# Side-chain swaps in a nanobody against a DUF1905 protein

Our target is a DUF1905 domain-containing protein from the Mycobacteriaceae. The site we are looking at combines a short helix with neighbouring strands and loops, and mixes hydrophobic side chains with charged ones.

Here is the target: MVTYRNPGPISFDAVIEKPDRPGAYVEFPFSSVELFGVRARVPVHVRFDDTVDYTGSLAPYGGRHILGVRKEIQDTLGKSHGDTVHVELSLDTDRAEVAED

And here is the starting nanobody: QLQLVESGGGLVQAGGSMRLSCAASGSVSDDSFGWHRQAPGKQRELVAAIRLTNTLYDDSVKGRFTISRDNTKNTVYLQMNSLKVEDTAVYYCARVDYSDNEELYWGQGTQVTVSS

Folding the sequences together gives this model.
Amino acid sequence: MVTYRNPGPISFDAVIEKPDRPGAYVEFPFSSVELFGVRARVPVHVRFDDTVDYTGSLAPYGGRHILGVRKEIQDTLGKSHGDTVHVELSLDTDRAEVAED
Amino acid sequence: QLQLVESGGGLVQAGGSMRLSCAASGSVSDDSFGWHRQAPGKQRELVAAIRLTNTLYDDSVKGRFTISRDNTKNTVYLQMNSLKVEDTAVYYCARVDYSDNEELYWGQGTQVTVSS
């Protein structure tokens, strides 16, 4: 069973990237290993631009972690490729077992 | 093997300032560095992290501590101002190597003691 460290809420600004695949995302600018203690997916609660809530995951991609920005989120924000979003992110403790360490 | 050497700790009065240094071997520009601390009887906790131009601080140190990096010296710093007795801990430098599947390396730690 994978257990997580809980670093508390994390905020950052990031640019939406939209390659042909896997679709639109932002890079997580920190290390999930350092902050959450895992290399796997990290279940998270997210708020974009202080307005749009989303429950998803930080996913491994290209040696780091990314956060998908679904089209419906982009449409609600009025943002797309090349735009900067503000991200507030926290561990989803309903899906992630926290290490008692 | 990557190595991290912390320095700059010691005894300081509350309200004072101190700068910690962490010298790293074999540094690459796309690494993440962090400072963690462990007070007696408590769990090790993240204090600050830096990657490229992004910085992150624990709420308890925000506005008082500043993490910075000098790539030409392969060194990461933690400037600690307005120190409180609660900041007393062993401070550890951490390094993440993204070219090595986020392999995490730790220094041996440096003691910071803040007296009232």

Nothing here is measured at the bench; the structures and every change in binding are computed predictions. Residues are numbered sequentially along each chain, without an antibody scheme.

At the start, the binder's CDR2 lies against target Ile10, Pro29, Phe30 and Leu35. CDR3 covers target Ser31 through Glu34 and reaches Arg39, Arg64 and His65, while framework His36 hydrogen-bonds to target Glu34. We compare each design with the reference, meaning the best so far.

## Proline in place of Arg51, arginine in place of Asn54

We begin with proline at 51 and arginine at 54, and the design ranks far lower. In the reference, binder Arg51 sits near the like charge of target Arg64, and Asn54 rests on target Pro29 and Phe30. The variant has no reliable placement. Proline may distort CDR2, or arginine may be too bulky, but we cannot separate the two.

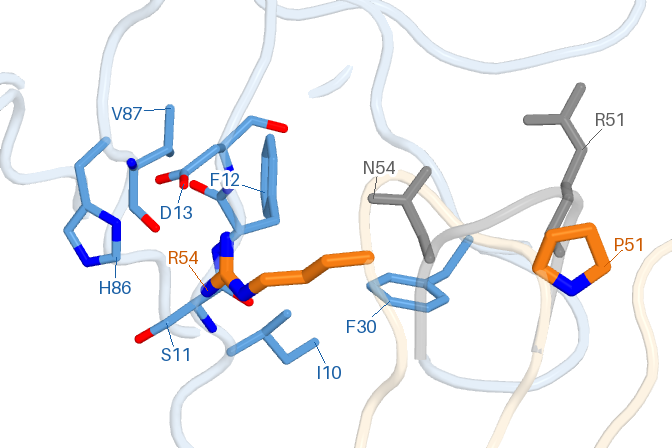
Pro51 and Arg54 overlaid on the reference pose near target Phe12, Asp13 and Phe30, with old side chains gray, new ones orange and the target blue. Only one of the repeated predictions is pictured each time, with dashes for its possible hydrogen bonds; some don't hold up in repeat predictions, and the text doesn't count them.

## Tyrosine in place of Asp30, lysine in place of Arg51

With tyrosine at 30 and lysine at 51, computed binding goes down sharply. Binder Asp30 forms a salt bridge with target Arg64, which tyrosine cannot do, and lysine keeps the positive charge at 51. That balance may be unfavorable, though the predicted complex is too uncertain to show new contacts.

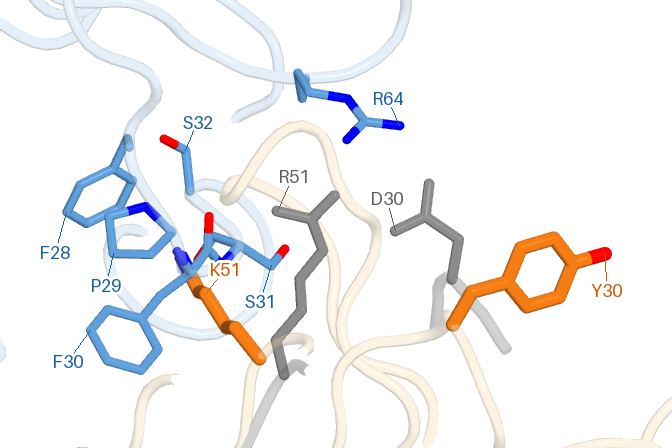
Tyr30 and Lys51 overlaid on the reference pose, with target Pro29, Phe30 and Arg64.

## Lysine in place of Arg51, serine in place of Asn101

Pairing that lysine with serine at 101 gives a poorer predicted binder. Lys51 gains a salt bridge to target Glu27 while staying near target Arg64, and Ser101 keeps the backbone hydrogen bond to target Arg39. These contacts do not explain the drop.

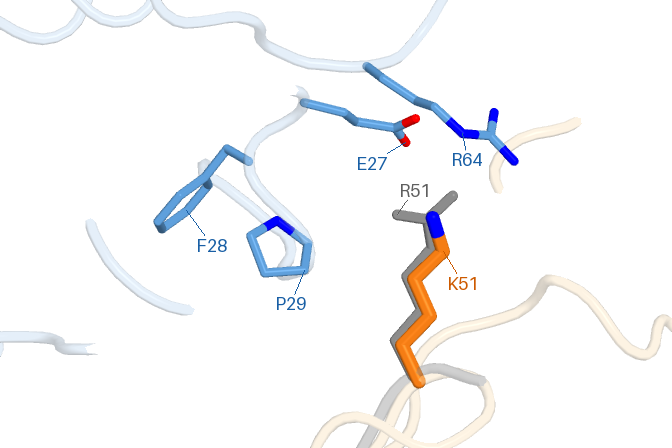
Lysine in place of Arg51, beside target Glu27, Pro29 and Arg64.

## Asparagine in place of Ser32, phenylalanine in place of Thr55

Asparagine at 32 with phenylalanine at 55 scores far below the reference. Binder Ser32 only grazes target Glu34, as Thr55 does target Phe30. Both replacements are larger, and the design finds no convincing pose, so perhaps at least one position has little room to spare.

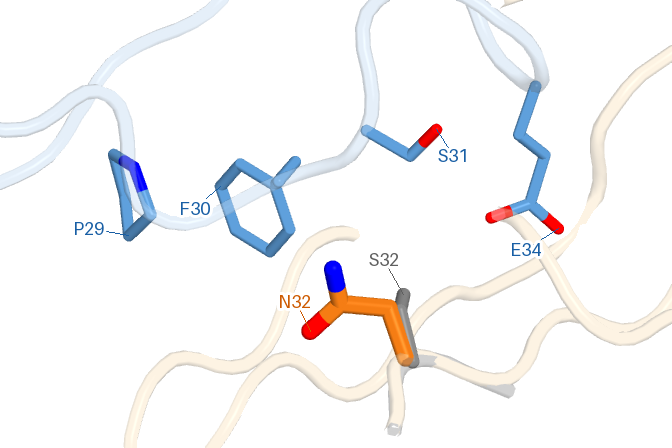
Asparagine in place of binder Ser32, overlaid on the reference pose near target Phe30, Ser31 and Glu34.

## Arginine in place of Gly34

A single swap, arginine at 34, sends computed binding steeply down. Binder Gly34 just brushes target Glu34, so you might expect arginine to make a salt bridge. Instead, no dependable complex emerges. A long side chain probably cannot fit where glycine lets the target helix approach.

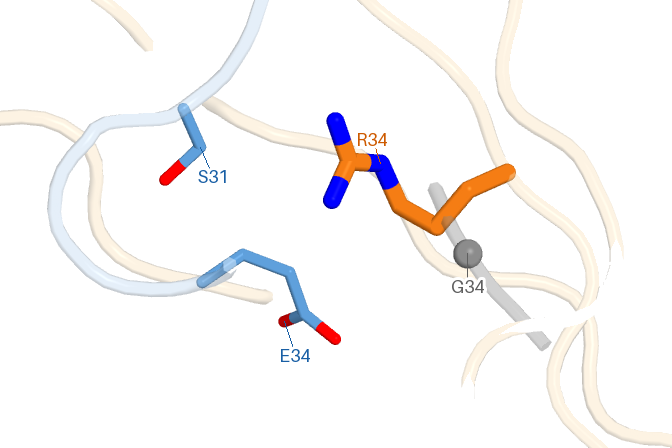
Arginine in place of binder Gly34, with target Ser31 and Glu34.

## Proline in place of Tyr98, aspartate in place of Glu102

This design puts proline at 98 and aspartate at 102, and it ranks lower. Binder Tyr98 lies against target Ser31 and Arg64 and hydrogen-bonds to the backbone of Phe30 and Ser31; proline holds no lasting contact. Binder Glu102 bonds to target Ser31, His65 and the backbone of Ser32 and Val33, whereas the shorter aspartate offers only a backbone bond to target Arg39. New hydrogen bonds elsewhere, to target Glu34 and Arg5, apparently do not compensate.

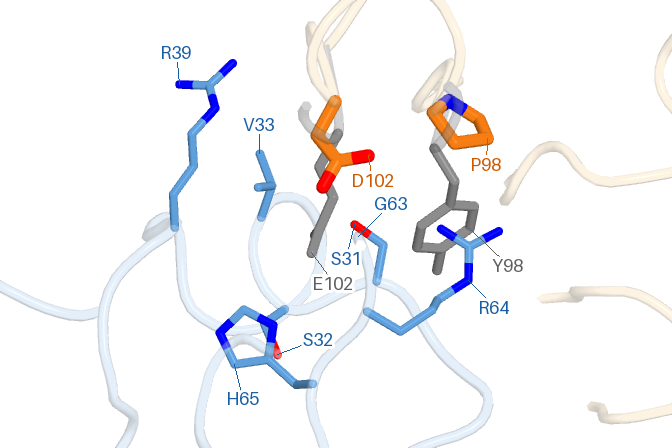
Pro98 and Asp102, with target Ser31, Val33, Arg39, Arg64 and His65.

## Arginine in place of Ser32, glutamate in place of Arg51

Arginine at 32 and glutamate at 51 make a poorer predicted binder. Position 32 trades its light touch on target Glu34 for packing against Pro29 and Phe30. Glu51 meets target Pro29 and removes the like-charge pairing with Arg64. That all sounds helpful, so the contacts leave this loss unexplained.

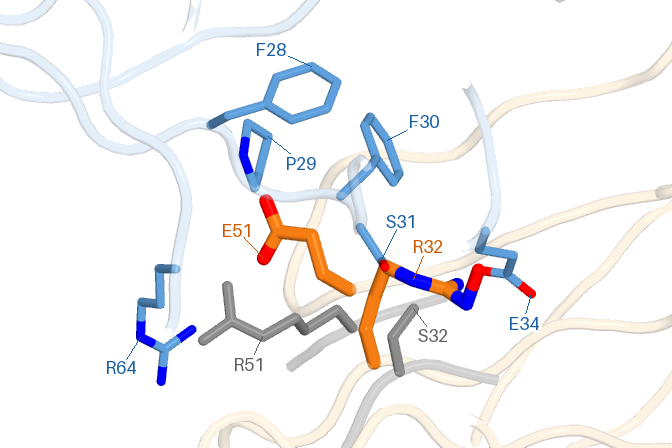
Arg32 and Glu51, with target Pro29, Phe30, Glu34 and Arg64.

## Serine in place of Asn54, tyrosine in place of Leu56

With serine at 54 and tyrosine at 56, the design ranks higher. Ser54 rests on target Pro29 and Phe30, just as asparagine does. Tyr56 retains leucine's contacts with target Ile10, Phe30 and Leu35, and also reaches Pro7, packing against it and hydrogen-bonding to its backbone. A longer, aromatic side chain with a polar tip plausibly suits this patch, although the swaps are not tested apart. Both go into the new reference.

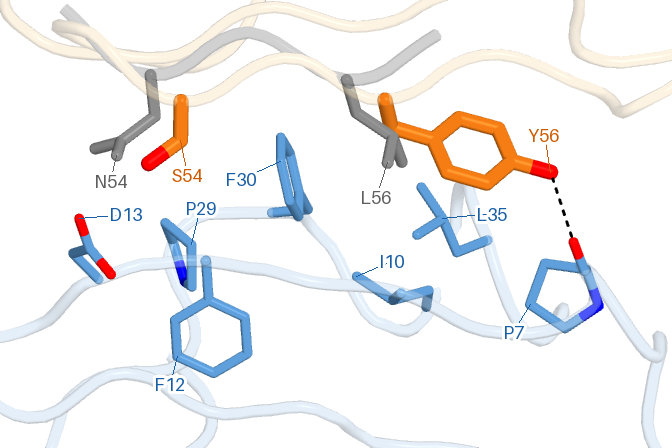
Ser54 and Tyr56, with target Pro7, Ile10, Pro29, Phe30 and Leu35.

## Tryptophan in place of Arg51

Tryptophan at 51 scores far below this reference. Here binder Arg51, though still near target Arg64, forms a salt bridge with Glu27 and leans on Pro29. With tryptophan, the nanobody cannot be placed with confidence. The rigid, neutral ring may fit poorly where a flexible, charged chain lies.

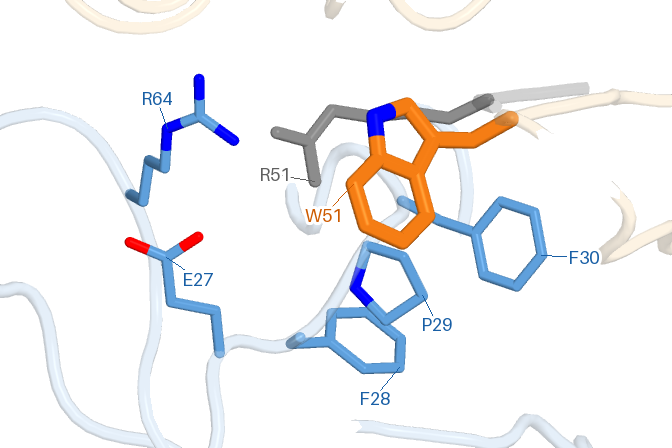
Tryptophan in place of Arg51, with target Glu27, Pro29, Phe30 and Arg64.

## Asparagine in place of Tyr98

Put asparagine at 98, and computed binding falls a long way. The reference tyrosine bonds to the backbone of target Ser31 and lies against Arg64. Asparagine still touches Arg64 and even hydrogen-bonds to it, but the Ser31 bond goes, as does the packing of binder Glu102 against Ser31. A small amide seems a poor substitute for the ring's broad surface.

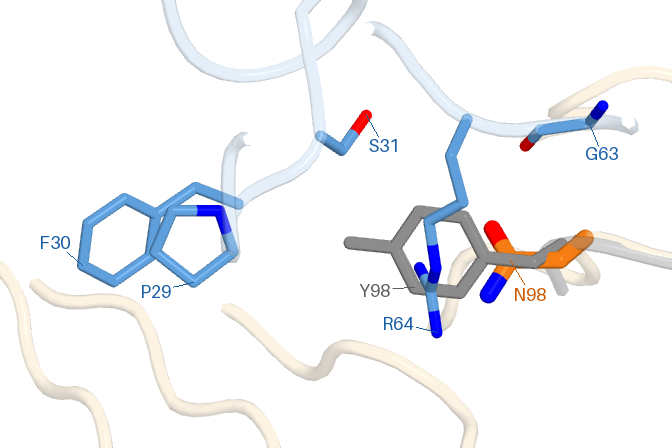
Asparagine in place of Tyr98, with target Phe30, Ser31 and Arg64.

## Glycine in place of Asn101

Glycine at 101 leaves the ranking essentially unchanged. This position hydrogen-bonds to target Arg39 through its own backbone, and glycine does so too. The side chain appears dispensable, which hints that lysine was the costly half of the earlier Lys51 and Ser101 pair. The reference keeps Asn101.

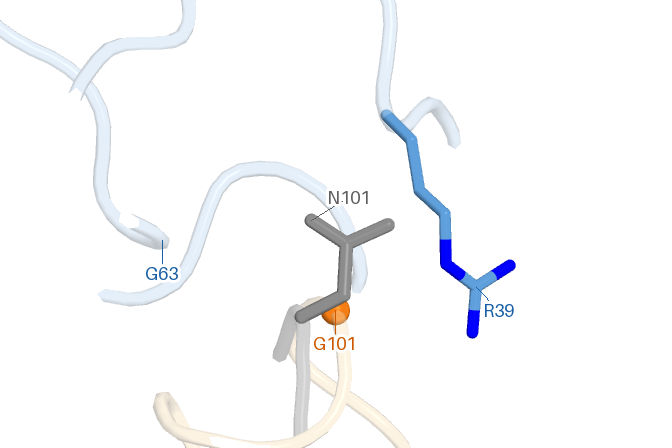
Glycine in place of Asn101, with target Arg39 and Gly63.

## Glutamate in place of Asp31, tyrosine in place of Ala49

Glutamate at 31 with tyrosine at 49 is a much poorer predicted binder. Binder Asp31 has no consistent target partner, while Ala49 lightly touches target Phe30 and Glu34. The variant yields no trustworthy pose. Crowding by tyrosine is a reasonable guess, but we cannot rule out the glutamate.

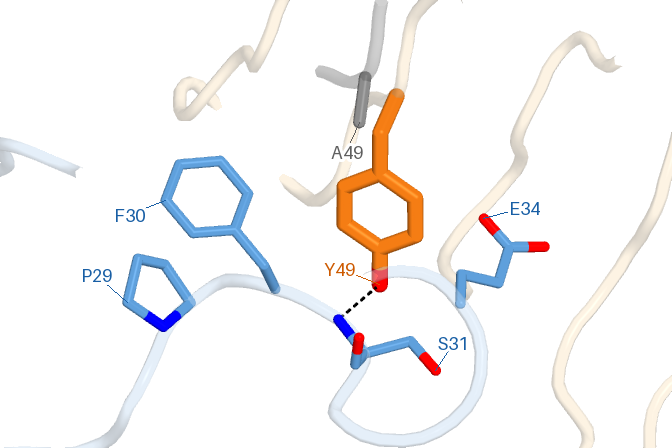
Tyrosine in place of Ala49, with target Pro29, Phe30 and Glu34.

## Aspartate in place of Glu103, tryptophan in place of Leu104

The design with aspartate at 103 and tryptophan at 104 ranks far lower. In the reference, Glu103 makes a salt bridge to target Arg39, and Leu104 sits against target Val33 and Glu34. The new arrangement is too uncertain to read. Tryptophan may be too large beside the helix, and the shorter acid may also contribute.

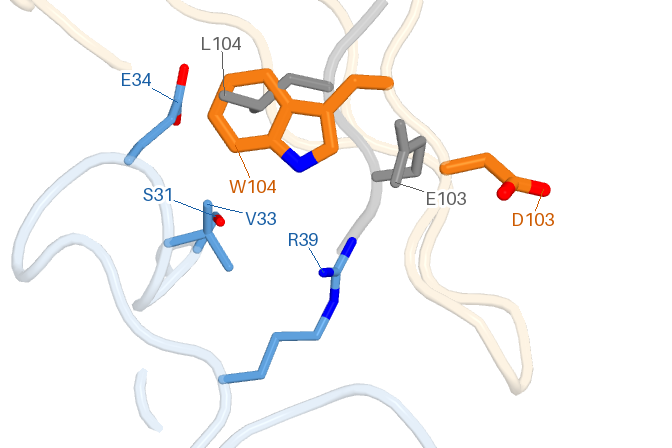
Asp103 and Trp104, with target Val33, Glu34 and Arg39.

## Phenylalanine in place of Tyr98

Put phenylalanine at 98, and computed binding goes up. The hydrogen bond to the backbone of target Ser31 disappears, but the ring now packs against Phe30 and Ser31 as well as Arg64. Binder Glu102 also gains contact with target Arg64. Only a hydroxyl has been removed, so snug aromatic packing seems to be worth more here than that bond. Phe98 joins the reference.

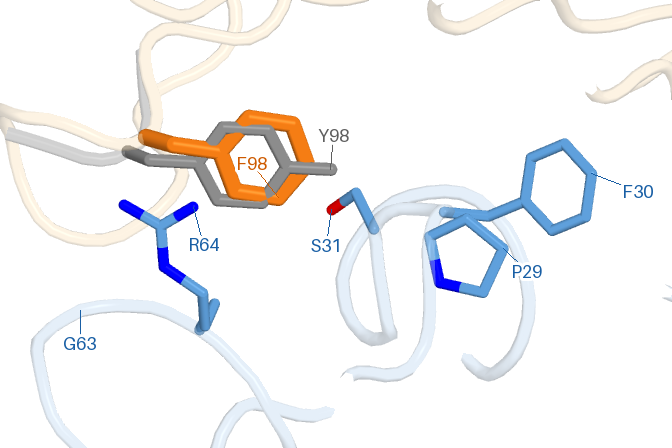
Phenylalanine in place of Tyr98, with target Phe30, Ser31 and Arg64.

## Isoleucine in place of Asp30, asparagine in place of Thr55

Together, isoleucine at 30 and asparagine at 55 score far below the reference. Isoleucine cannot reproduce the salt bridge from binder Asp30 to target Arg64, while Thr55 has only a glancing contact with target Phe30. No settled pose is predicted. Both designs lacking Asp30 fare badly, suggesting its charge helps, but each carries a second swap.

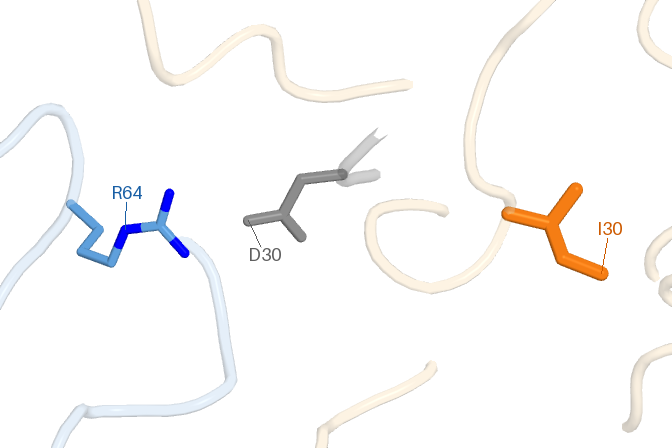
Isoleucine in place of Asp30, overlaid on the reference pose beside target Arg64.

## Asparagine in place of Ser54, lysine in place of Glu103

Returning asparagine to 54 and putting lysine at 103 gives a better predicted binder. Asn54 keeps serine's contacts with target Pro29 and Phe30, adds Phe12, and hydrogen-bonds to the backbone of Asp13. Lys103 gives up the salt bridge to target Arg39 and scarcely meets that residue. The amide's extra reach may outweigh the lost charge pair, though neither swap is isolated. We carry both forward.

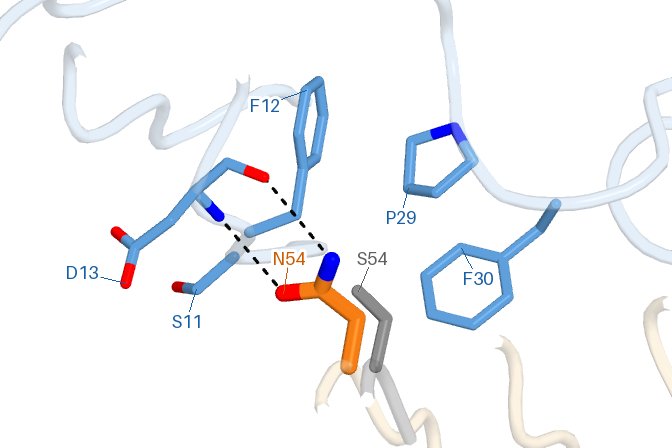
Asparagine in place of Ser54, with target Phe12, Asp13, Pro29 and Phe30.

## Leucine in place of both Tyr56 and Phe98

With leucine at both 56 and 98, the design ranks far lower. Leu56 still meets target Ile10, Phe30 and Leu35 but loses Pro7, and Leu98 keeps target Ser31 and Arg64 but loses Phe30. Elsewhere, binder Asn54 lets go of target Phe12 and Asp13, and binder Asp58 loses a salt bridge to target Arg5. One or both rings may therefore help seat the neighbouring residues. The reference stands.

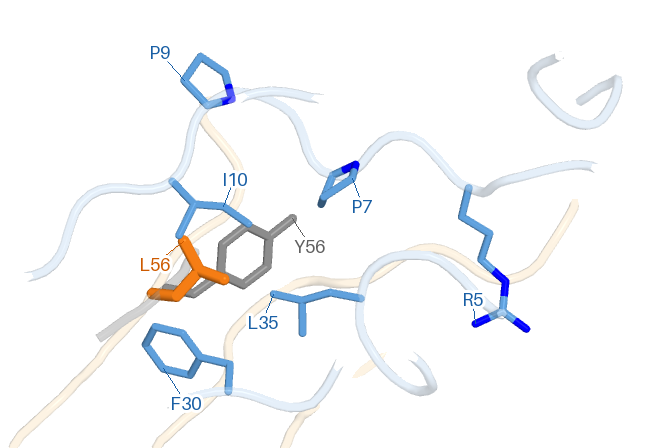
Leucine in place of Tyr56, with target Arg5, Pro7, Ile10, Phe30 and Leu35.

## Tyr56, Phe98 and Lys103 together

The best design has tyrosine in place of Leu56, phenylalanine in place of Tyr98 and lysine in place of Glu103, with position 54 back at its original asparagine. It ranks far higher than the start, and its interface is predicted with confidence.

Here is its sequence: QLQLVESGGGLVQAGGSMRLSCAASGSVSDDSFGWHRQAPGKQRELVAAIRLTNTYYDDSVKGRFTISRDNTKNTVYLQMNSLKVEDTAVYYCARVDFSDNEKLYWGQGTQVTVSS

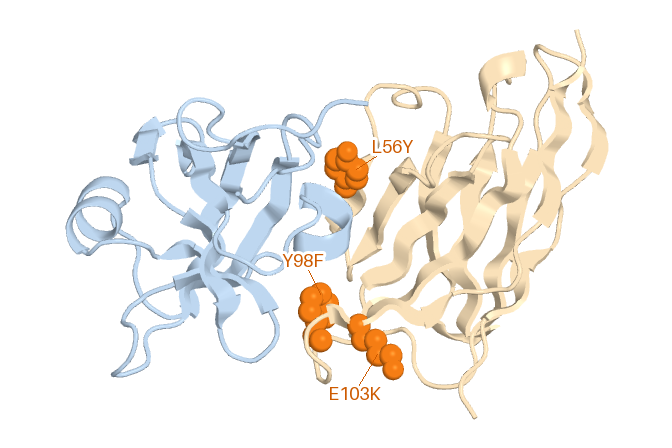
The whole final complex, with the target pale blue, the binder pale orange and the side chains that differ from the start as orange spheres.

So what does this target want? The predictions favor aromatic packing around target Phe30. At binder position 56, that means a tyrosine able to cover target Ile10 and Leu35 and bond to the backbone of Pro7. At 98, phenylalanine is preferred to tyrosine, and tyrosine to asparagine.

Around those rings, they favor polar groups with enough reach: binder Asn54 to the backbone of target Asp13, Asp58 to target Arg5, His36 to target Glu34, and Glu102 to target Ser31, His65 and the start of the helix. The side chain at 101 seems to matter little, and an acid at 103 is not required.

The predictions also favor keeping binder Arg51 and Asp30, since every design replacing either ranks lower, although Asp30 shows no salt bridge in the final complex. They argue against proline at 51 or 98, and against added bulk at binder Ser32, Gly34, Ala49, Thr55 and Leu104. Of those five positions, only Gly34 is tested alone, so the warning there is the firmest.